The target is the type II secretion system pilot lipoprotein GspS from Enterobacterales.

Target sequence: MGNKLNLLVRTTSLFLVVAMAGCQNPQLTERQKTMSLNEQYNQLASVVAATKYLKYKCSRSDLPADSVIMKTANRVAVQKGWHSLSTEELVKHSDDIYHRLTKDSTQEQIKCNDFNRQLRKFINEL

Starting binder: QPNNKIYFIYVKVQLLLFIIDMLISEGGNGSSAEIEEEAEELEEIEEEMEEIDEEDEEEEEEELEEAMEALEEQLGALIQLLSN

In silico complex, binder last:
């Protein structure tokens, strides 16, 4: 009775302790510092591509030239500590993502609505 | 292409990661309404992921799962930071 009952109580207590400890340490700056170069490209190129989608597919003709969008993305990348990104590679990645977005089967209106909502803060930086 | 929807979802996850990081960088000066909006976006993305065909899109699903884990961690960290 003793060892098996104590083991059951200990496993229950361990689950509670682990859950509480797991919520104490946010990983904000360390995750950004350890992002691979590919992950940096994917995230930033996605932002650029979605912004171009708004411009060309969602009637957001108020958005600036593609070069301004790219320049803003590069500025934000430097602010994140991402100093290894090539503008040429970023353009290439963003064009690929944009092309895939235009072929995506999701309704154009849904993409426009979601991107307008999600990109508000980035668009304010243009 | 049978996996077109997963790519759109993956792009939305990348956008949300980017925006959450901008909010964290501002030291929590964003409004609670902005934080709530990002949390609602995450919930919407989770609902959309339930519609993805797991068998036909295994490689892209792995990339999306990794991105979702990062997103949940960063959003949780942002909420905790602003709670203090």

All structures and binding outcomes here come from computer prediction, not measurement.

## Trial 1

Binder Phe8 packs against target Thr106, Lys111, Asp114 and Phe115, Lys12 salt-bridges target Asp114, and Ile24 has no steady contact. What follows from mutating phenylalanine 8 to tryptophan, lysine 12 to leucine and isoleucine 24 to asparagine?

Result: The complex is predicted to be greatly destabilized, with no reliable docking arrangement. Crowding and the lost charge are possible causes. The starting binder remains the template.

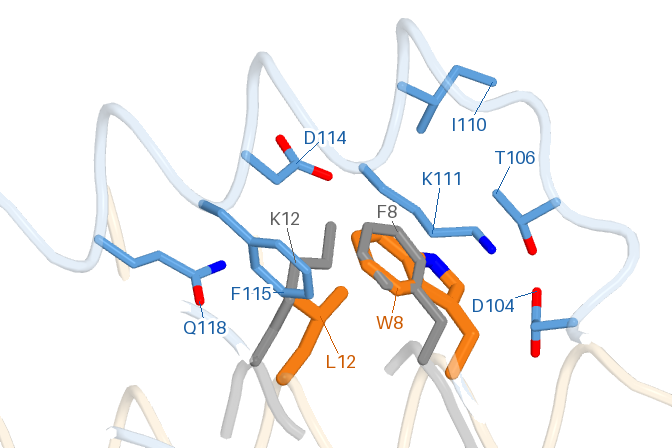
Binder Trp8 and Leu12 near target Asp114 and Phe115, with old side chains gray, new ones orange and target residues blue. These views use one predicted model apiece and draw its polar contacts as dashes; the text goes by what most predictions agree on, which may be fewer bonds.

## Trial 2

Binder Gln14 touches target Gln43 and Ser46, while Gln80 and Leu81 contribute little contact. What about phenylalanine 8 to leucine, glutamine 14 to isoleucine, glutamine 80 to isoleucine and leucine 81 to phenylalanine?

Result: The modelled interaction is essentially unchanged, as is the template. Leu8 keeps most of the ring's partners and Ile14 keeps both of its own, suggesting aliphatic replacements fit.

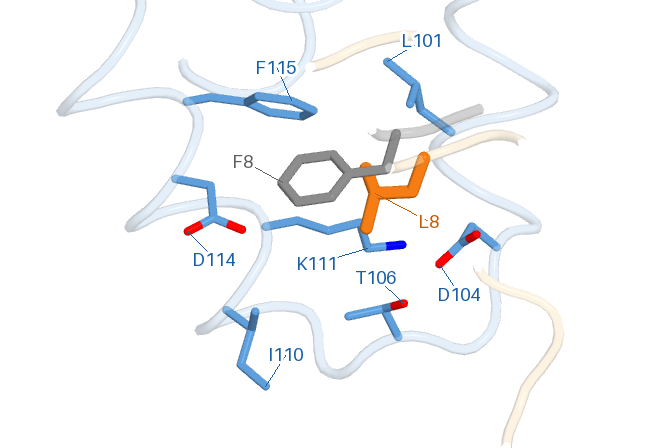
Binder Leu8 with target Thr106, Lys111 and Phe115.

## Trial 3

Binder Tyr7 rests on target Ile97 and Arg100, and Val11 on target Leu101 and Phe115. How do tyrosine 7 to isoleucine, valine 11 to methionine, glutamine 14 to lysine and leucine 81 to methionine fare?

Result: They are predicted to destabilize the complex. Met11 trades target Phe115 for Ser46, Ala50 and Ile97, and Lys14 loses target Gln43. The longer methionine may displace the first helix.

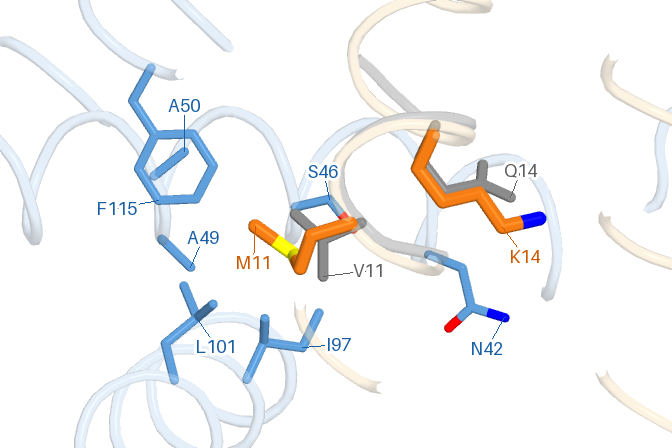
Binder Met11 and Lys14 near target Ser46, Ile97 and Leu101.

## Trial 4

Binder Met22 contacts target Lys121 and Glu125, Glu73 pairs with target Arg31, and Ala77 grazes target Leu28. What comes of valine 11 to tryptophan, methionine 22 to arginine, glutamate 73 to aspartate and alanine 77 to phenylalanine?

Result: The modelled interaction weakens. Arg22 salt-bridges target Glu125, but Asp73 loses its partner and Trp11 leaves target Leu101 and Phe115, perhaps too bulky for valine's niche.

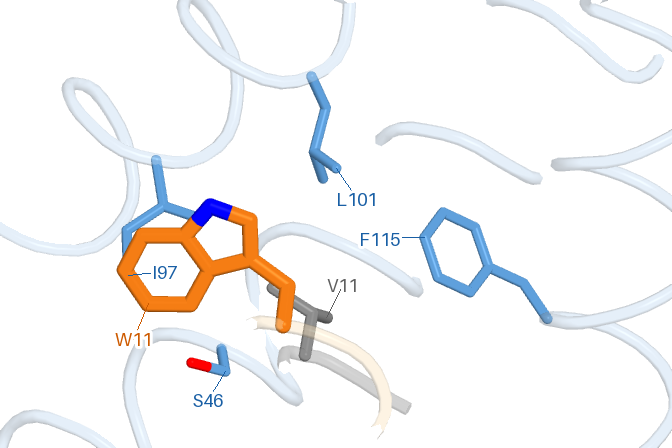
Binder Trp11 among target Ser46, Ile97, Leu101 and Phe115.

## Trial 5

Binder Leu15 sits among target Val47, Ala50, Phe115 and Leu119, and Phe18 against target Val47, Val76 and Phe122. What happens with leucine 15 to isoleucine and phenylalanine 18 to leucine, plus glutamate 63 to phenylalanine and leucine 82 to alanine away from the interface?

Result: This combination is predicted to stabilize the complex and becomes the template. Ile15 and Leu18 retain those hydrophobic partners as the binder shifts. Compact branched chains may seat better, though no mutation is isolated.

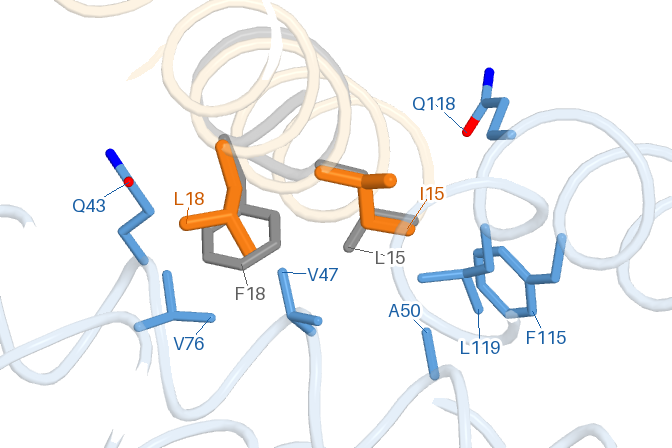
Binder Ile15 and Leu18 against target Val47, Val76 and Phe115.

## Trial 6

Binder Asp21 salt-bridges target Lys80, Glu41 salt-bridges target Arg117, and Glu66 is free. What is the effect of aspartate 21 to tryptophan, glutamate 41 to proline and glutamate 66 to glutamine?

Result: The modelled interaction gets much weaker. Trp21 packs against target Gln32, Gln79 and Lys80, but both salt bridges vanish. Proline may also distort the second helix.

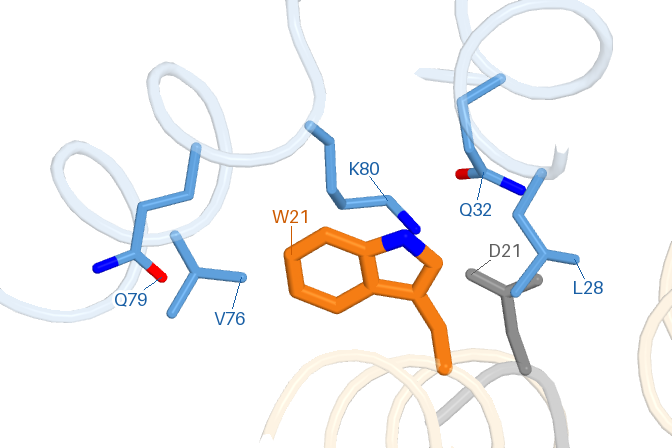
Binder Trp21 beside target Gln32, Gln79 and Lys80.

## Trial 7

Binder Phe8 and Val11 both touch target Phe115, while Leu81 and Asn84 are peripheral. Consider phenylalanine 8 to glutamine, valine 11 to phenylalanine, leucine 81 to glutamine and asparagine 84 to glutamine: how does the complex respond?

Result: Its predicted stability falls. Gln8 hydrogen-bonds to target Thr106 and Phe11 moves to target Ile97 and Arg100. Neither now covers target Phe115, a likely cost.

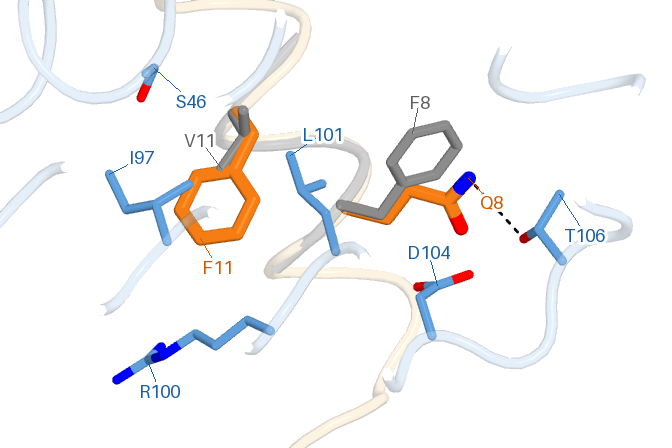
Binder Gln8 and Phe11 near target Ile97 and Thr106, with the old binder overlaid on the new pose.

## Trial 8

Binder Phe8 lies against target Asp114, Gln14 against target Gln43 and Ser46, and Glu73 now only brushes target Arg31. What do phenylalanine 8 to tyrosine, glutamine 14 to phenylalanine and glutamate 73 to lysine do?

Result: They are predicted to destabilize the complex greatly. Tyr8 hydrogen-bonds to target Asp114, while Phe14 exchanges target Ser46 for Asn42. A ring may suit that polar patch poorly, and Lys73 may repel target Arg31.

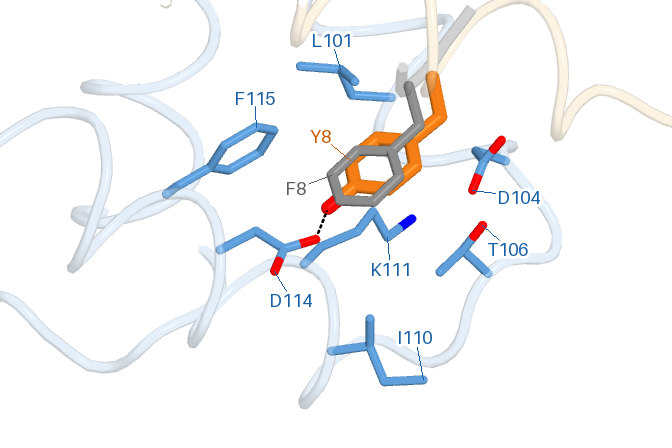
Binder Tyr8 with target Lys111, Asp114 and Phe115.

## Trial 9

Binder Lys5 skims target Asp104, Lys12 and Glu26 pair with target Asp114 and Lys121 respectively, and Gln74 hydrogen-bonds to target Gln32. What follows lysine 5 to leucine, lysine 12 to arginine, glutamate 26 to glutamine and glutamine 74 to arginine?

Result: A weaker modelled interaction. Arg12 keeps its salt bridge but approaches target Arg117, Arg74 nears target Lys80, and Gln26 retains only a hydrogen bond. Charge repulsion probably contributes.

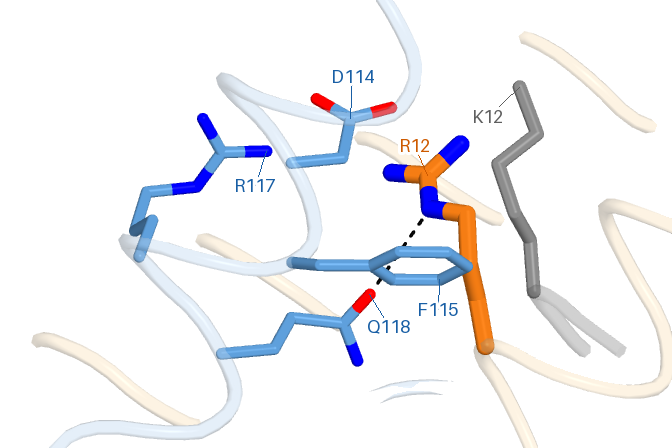
Binder Arg12 with target Asp114, Arg117 and Gln118.

## Trial 10

Binder Tyr7 touches target Ile97, Ile15 fills the hydrophobic pocket, Ile24 grazes target Leu28, and Glu48 lies near like-charged target Asp114. How about tyrosine 7 to isoleucine, isoleucine 15 to tryptophan, isoleucine 24 to aspartate and glutamate 48 to asparagine?

Result: Predicted stability drops sharply. Trp15 abandons target Ala50 and Phe115 for Lys121 and Phe122, suggesting it is too large for the pocket.

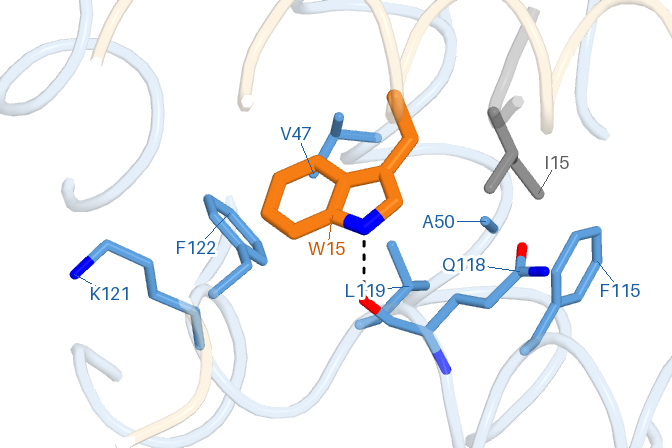
Binder Trp15 among target Val47, Phe115 and Phe122.

## Trial 11

Binder Tyr7 packs against target Ile97 and Arg100, and Ile19 against target Lys121 and Phe122. What results from tyrosine 7 to arginine and isoleucine 19 to valine, with glutamate 60 to glutamine and glutamate 66 to arginine at non-contacting sites?

Result: The modelled interaction holds about level, and the template stays. Arg7 loses target Ile97 and Val19 loses target Phe122. New hydrogen bonds to target Asp104 and Gln43 may compensate.

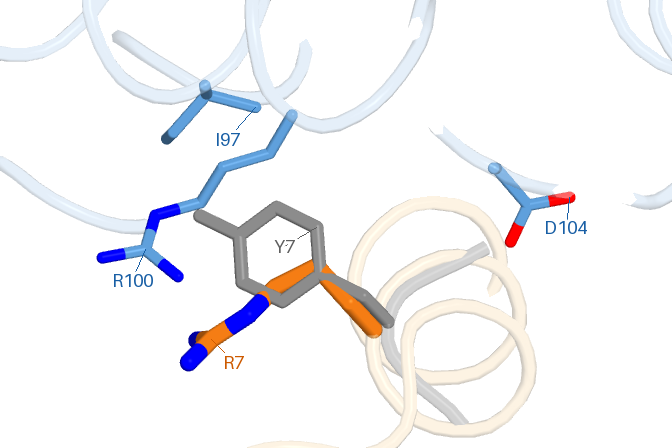
Binder Arg7 near target Ile97, Arg100 and Asp104.

## Trial 12

Binder Lys5 and Phe8 adjoin target Thr106, Glu37 salt-bridges target Arg120, and Glu69 is free. What about lysine 5 to methionine, phenylalanine 8 to tyrosine, glutamate 37 to valine and glutamate 69 to aspartate?

Result: Predicted stability hardly moves, so the template is kept. Val37 loses its bridge while Asp69 gains one to target Arg10. Tyr8 again bonds to target Asp114, suggesting the other mutations drove trial 8's loss.

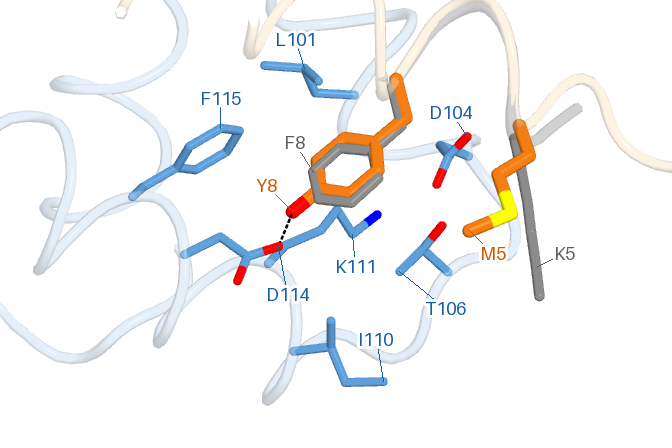
Binder Tyr8 and Met5 near target Asp104 and Asp114, with the old binder overlaid on the new pose.

## Trial 13

Binder Leu23 touches target Lys121, and Glu37 and Glu41 pair with target Arg120 and Arg117. What comes of leucine 23 to glycine, glutamate 37 to serine, glutamate 41 to isoleucine and glutamate 66 to isoleucine?

Result: The modelled interaction gets weaker. Ile41 still packs against target Arg117, but both bridges disappear. That double loss may matter, as may glycine loosening the first helix.

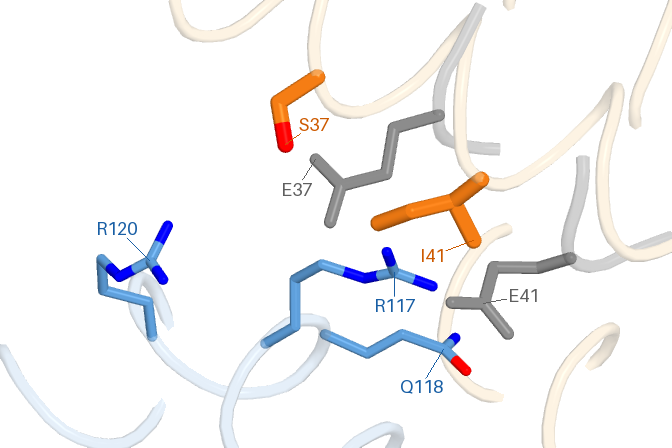
Binder Ile41 and Ser37 near target Arg117 and Arg120.

## Trial 14

Binder Phe8 covers target Phe115, and Glu41 engages target Arg117 and Gln118. How do phenylalanine 8 to leucine, glutamate 41 to aspartate and glutamate 69 to lysine fare?

Result: Little change is predicted, and the template stands. Leu8 still reaches target Phe115 and Asp41 keeps the salt bridge, so preserved chemistry apparently suffices.

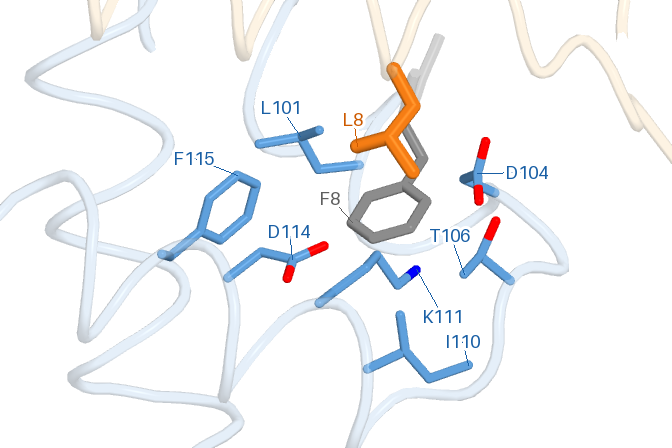
Binder Leu8 against target Thr106, Lys111 and Phe115.

## Trial 15

Binder Ile15 and Leu18 share target Val47, and Leu16 touches target Gln118. What follows from isoleucine 15 to methionine, leucine 16 to arginine, leucine 18 to serine and glutamate 66 to aspartate?

Result: The complex is predicted to be far less stable. Met15 keeps the pocket contacts, but Ser18, though hydrogen-bonded to target Lys80, gives up target Val47, Val76 and Phe122. Lost hydrophobic burial is the likely reason.

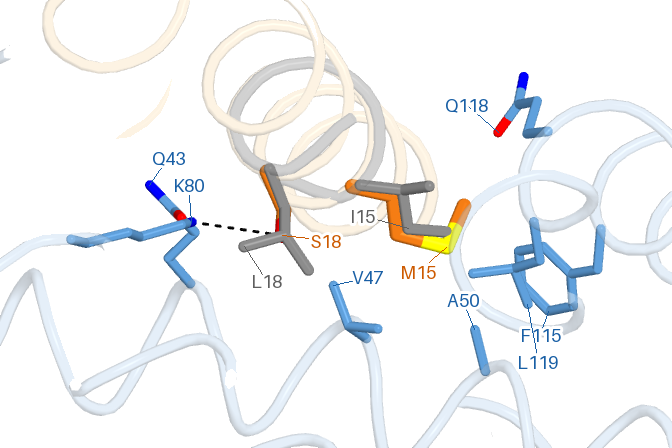
Binder Met15 and Ser18 near target Val47, Lys80 and Phe115.

## Trial 16

Binder Tyr7 rests on target Ile97 and Arg100, while Met49 and Glu58 lack steady contacts. What happens with tyrosine 7 to phenylalanine, methionine 49 to isoleucine and glutamate 58 to tyrosine?

Result: The modelled interaction gets stronger, making this the template. Phe7 adds target Leu101, Ile49 grazes target Leu5, and Tyr58 stays free. Removing the hydroxyl may let the ring settle better, although the mutations are not separated.

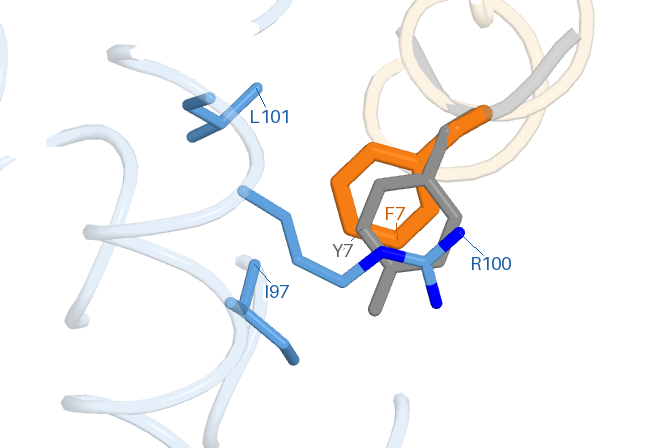
Binder Phe7 with target Ile97, Arg100 and Leu101, with the old binder overlaid on the new pose.

## Trial 17

Binder Ile15 occupies the pocket, Met68 touches target Leu8, and Glu60 and Glu73 now pair with target Arg100 and Arg31. What about isoleucine 15 to serine, glutamate 60 to glutamine, methionine 68 to valine and glutamate 73 to isoleucine?

Result: These mutations are predicted to destabilize the complex. Ser15 touches only target Val47 and the other three lose their partners. An underfilled pocket probably contributes.

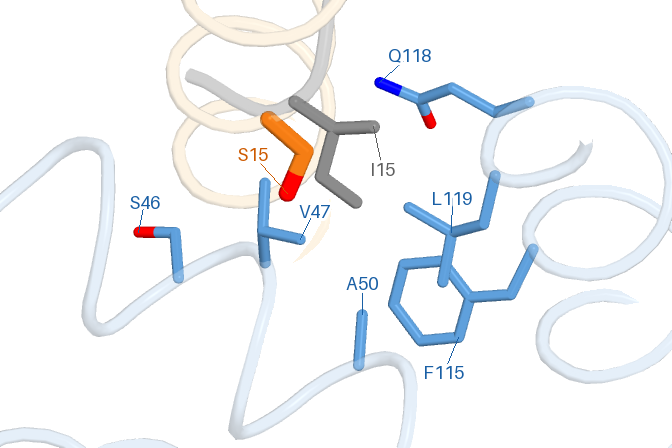
Binder Ser15 near target Val47, Ala50 and Phe115.

## What the target wants

The best design carries the mutations of trials 5 and 16, with a confidently modelled interface and far stronger predicted binding than the start.

Final binder: QPNNKIFFIYVKVQILLLIIDMLISEGGNGSSAEIEEEAEELEEIEEEIEEIDEEDEYEEEEFLEEAMEALEEQLGALIQLASN

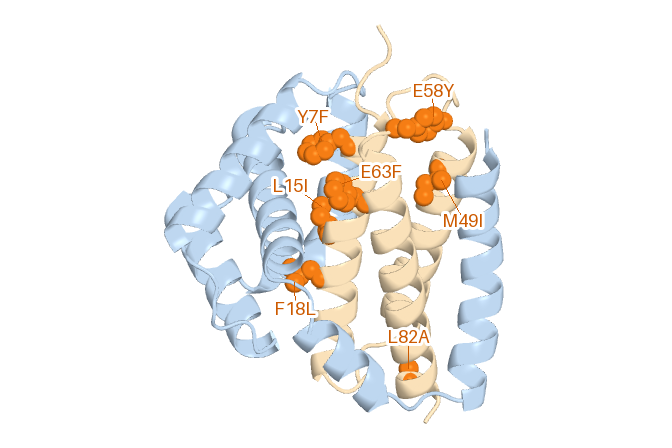
The final complex, with the target pale blue, the binder pale orange and mutated side chains as orange spheres.

The predictions favor a hydrophobic stripe along the binder's first helix: phenylalanine at 7, phenylalanine, leucine or tyrosine at 8, small valine at 11, isoleucine at 15 and leucine at 18. These cover target Val47, Ala50, Ile97, Leu101, Phe115 and Leu119. Around them, the predictions favor binder Lys12 facing target Asp114, and acidic residues at 21, 26 and 41 facing target Lys80, Lys121 and Arg117.

They disfavor larger side chains at binder position 11, tryptophan at 15, serine at 15 or 18, proline or glycine within the contacting helices, and positive charge near the target's basic residues. Because mutations always come in groups, each of these preferences is an inference.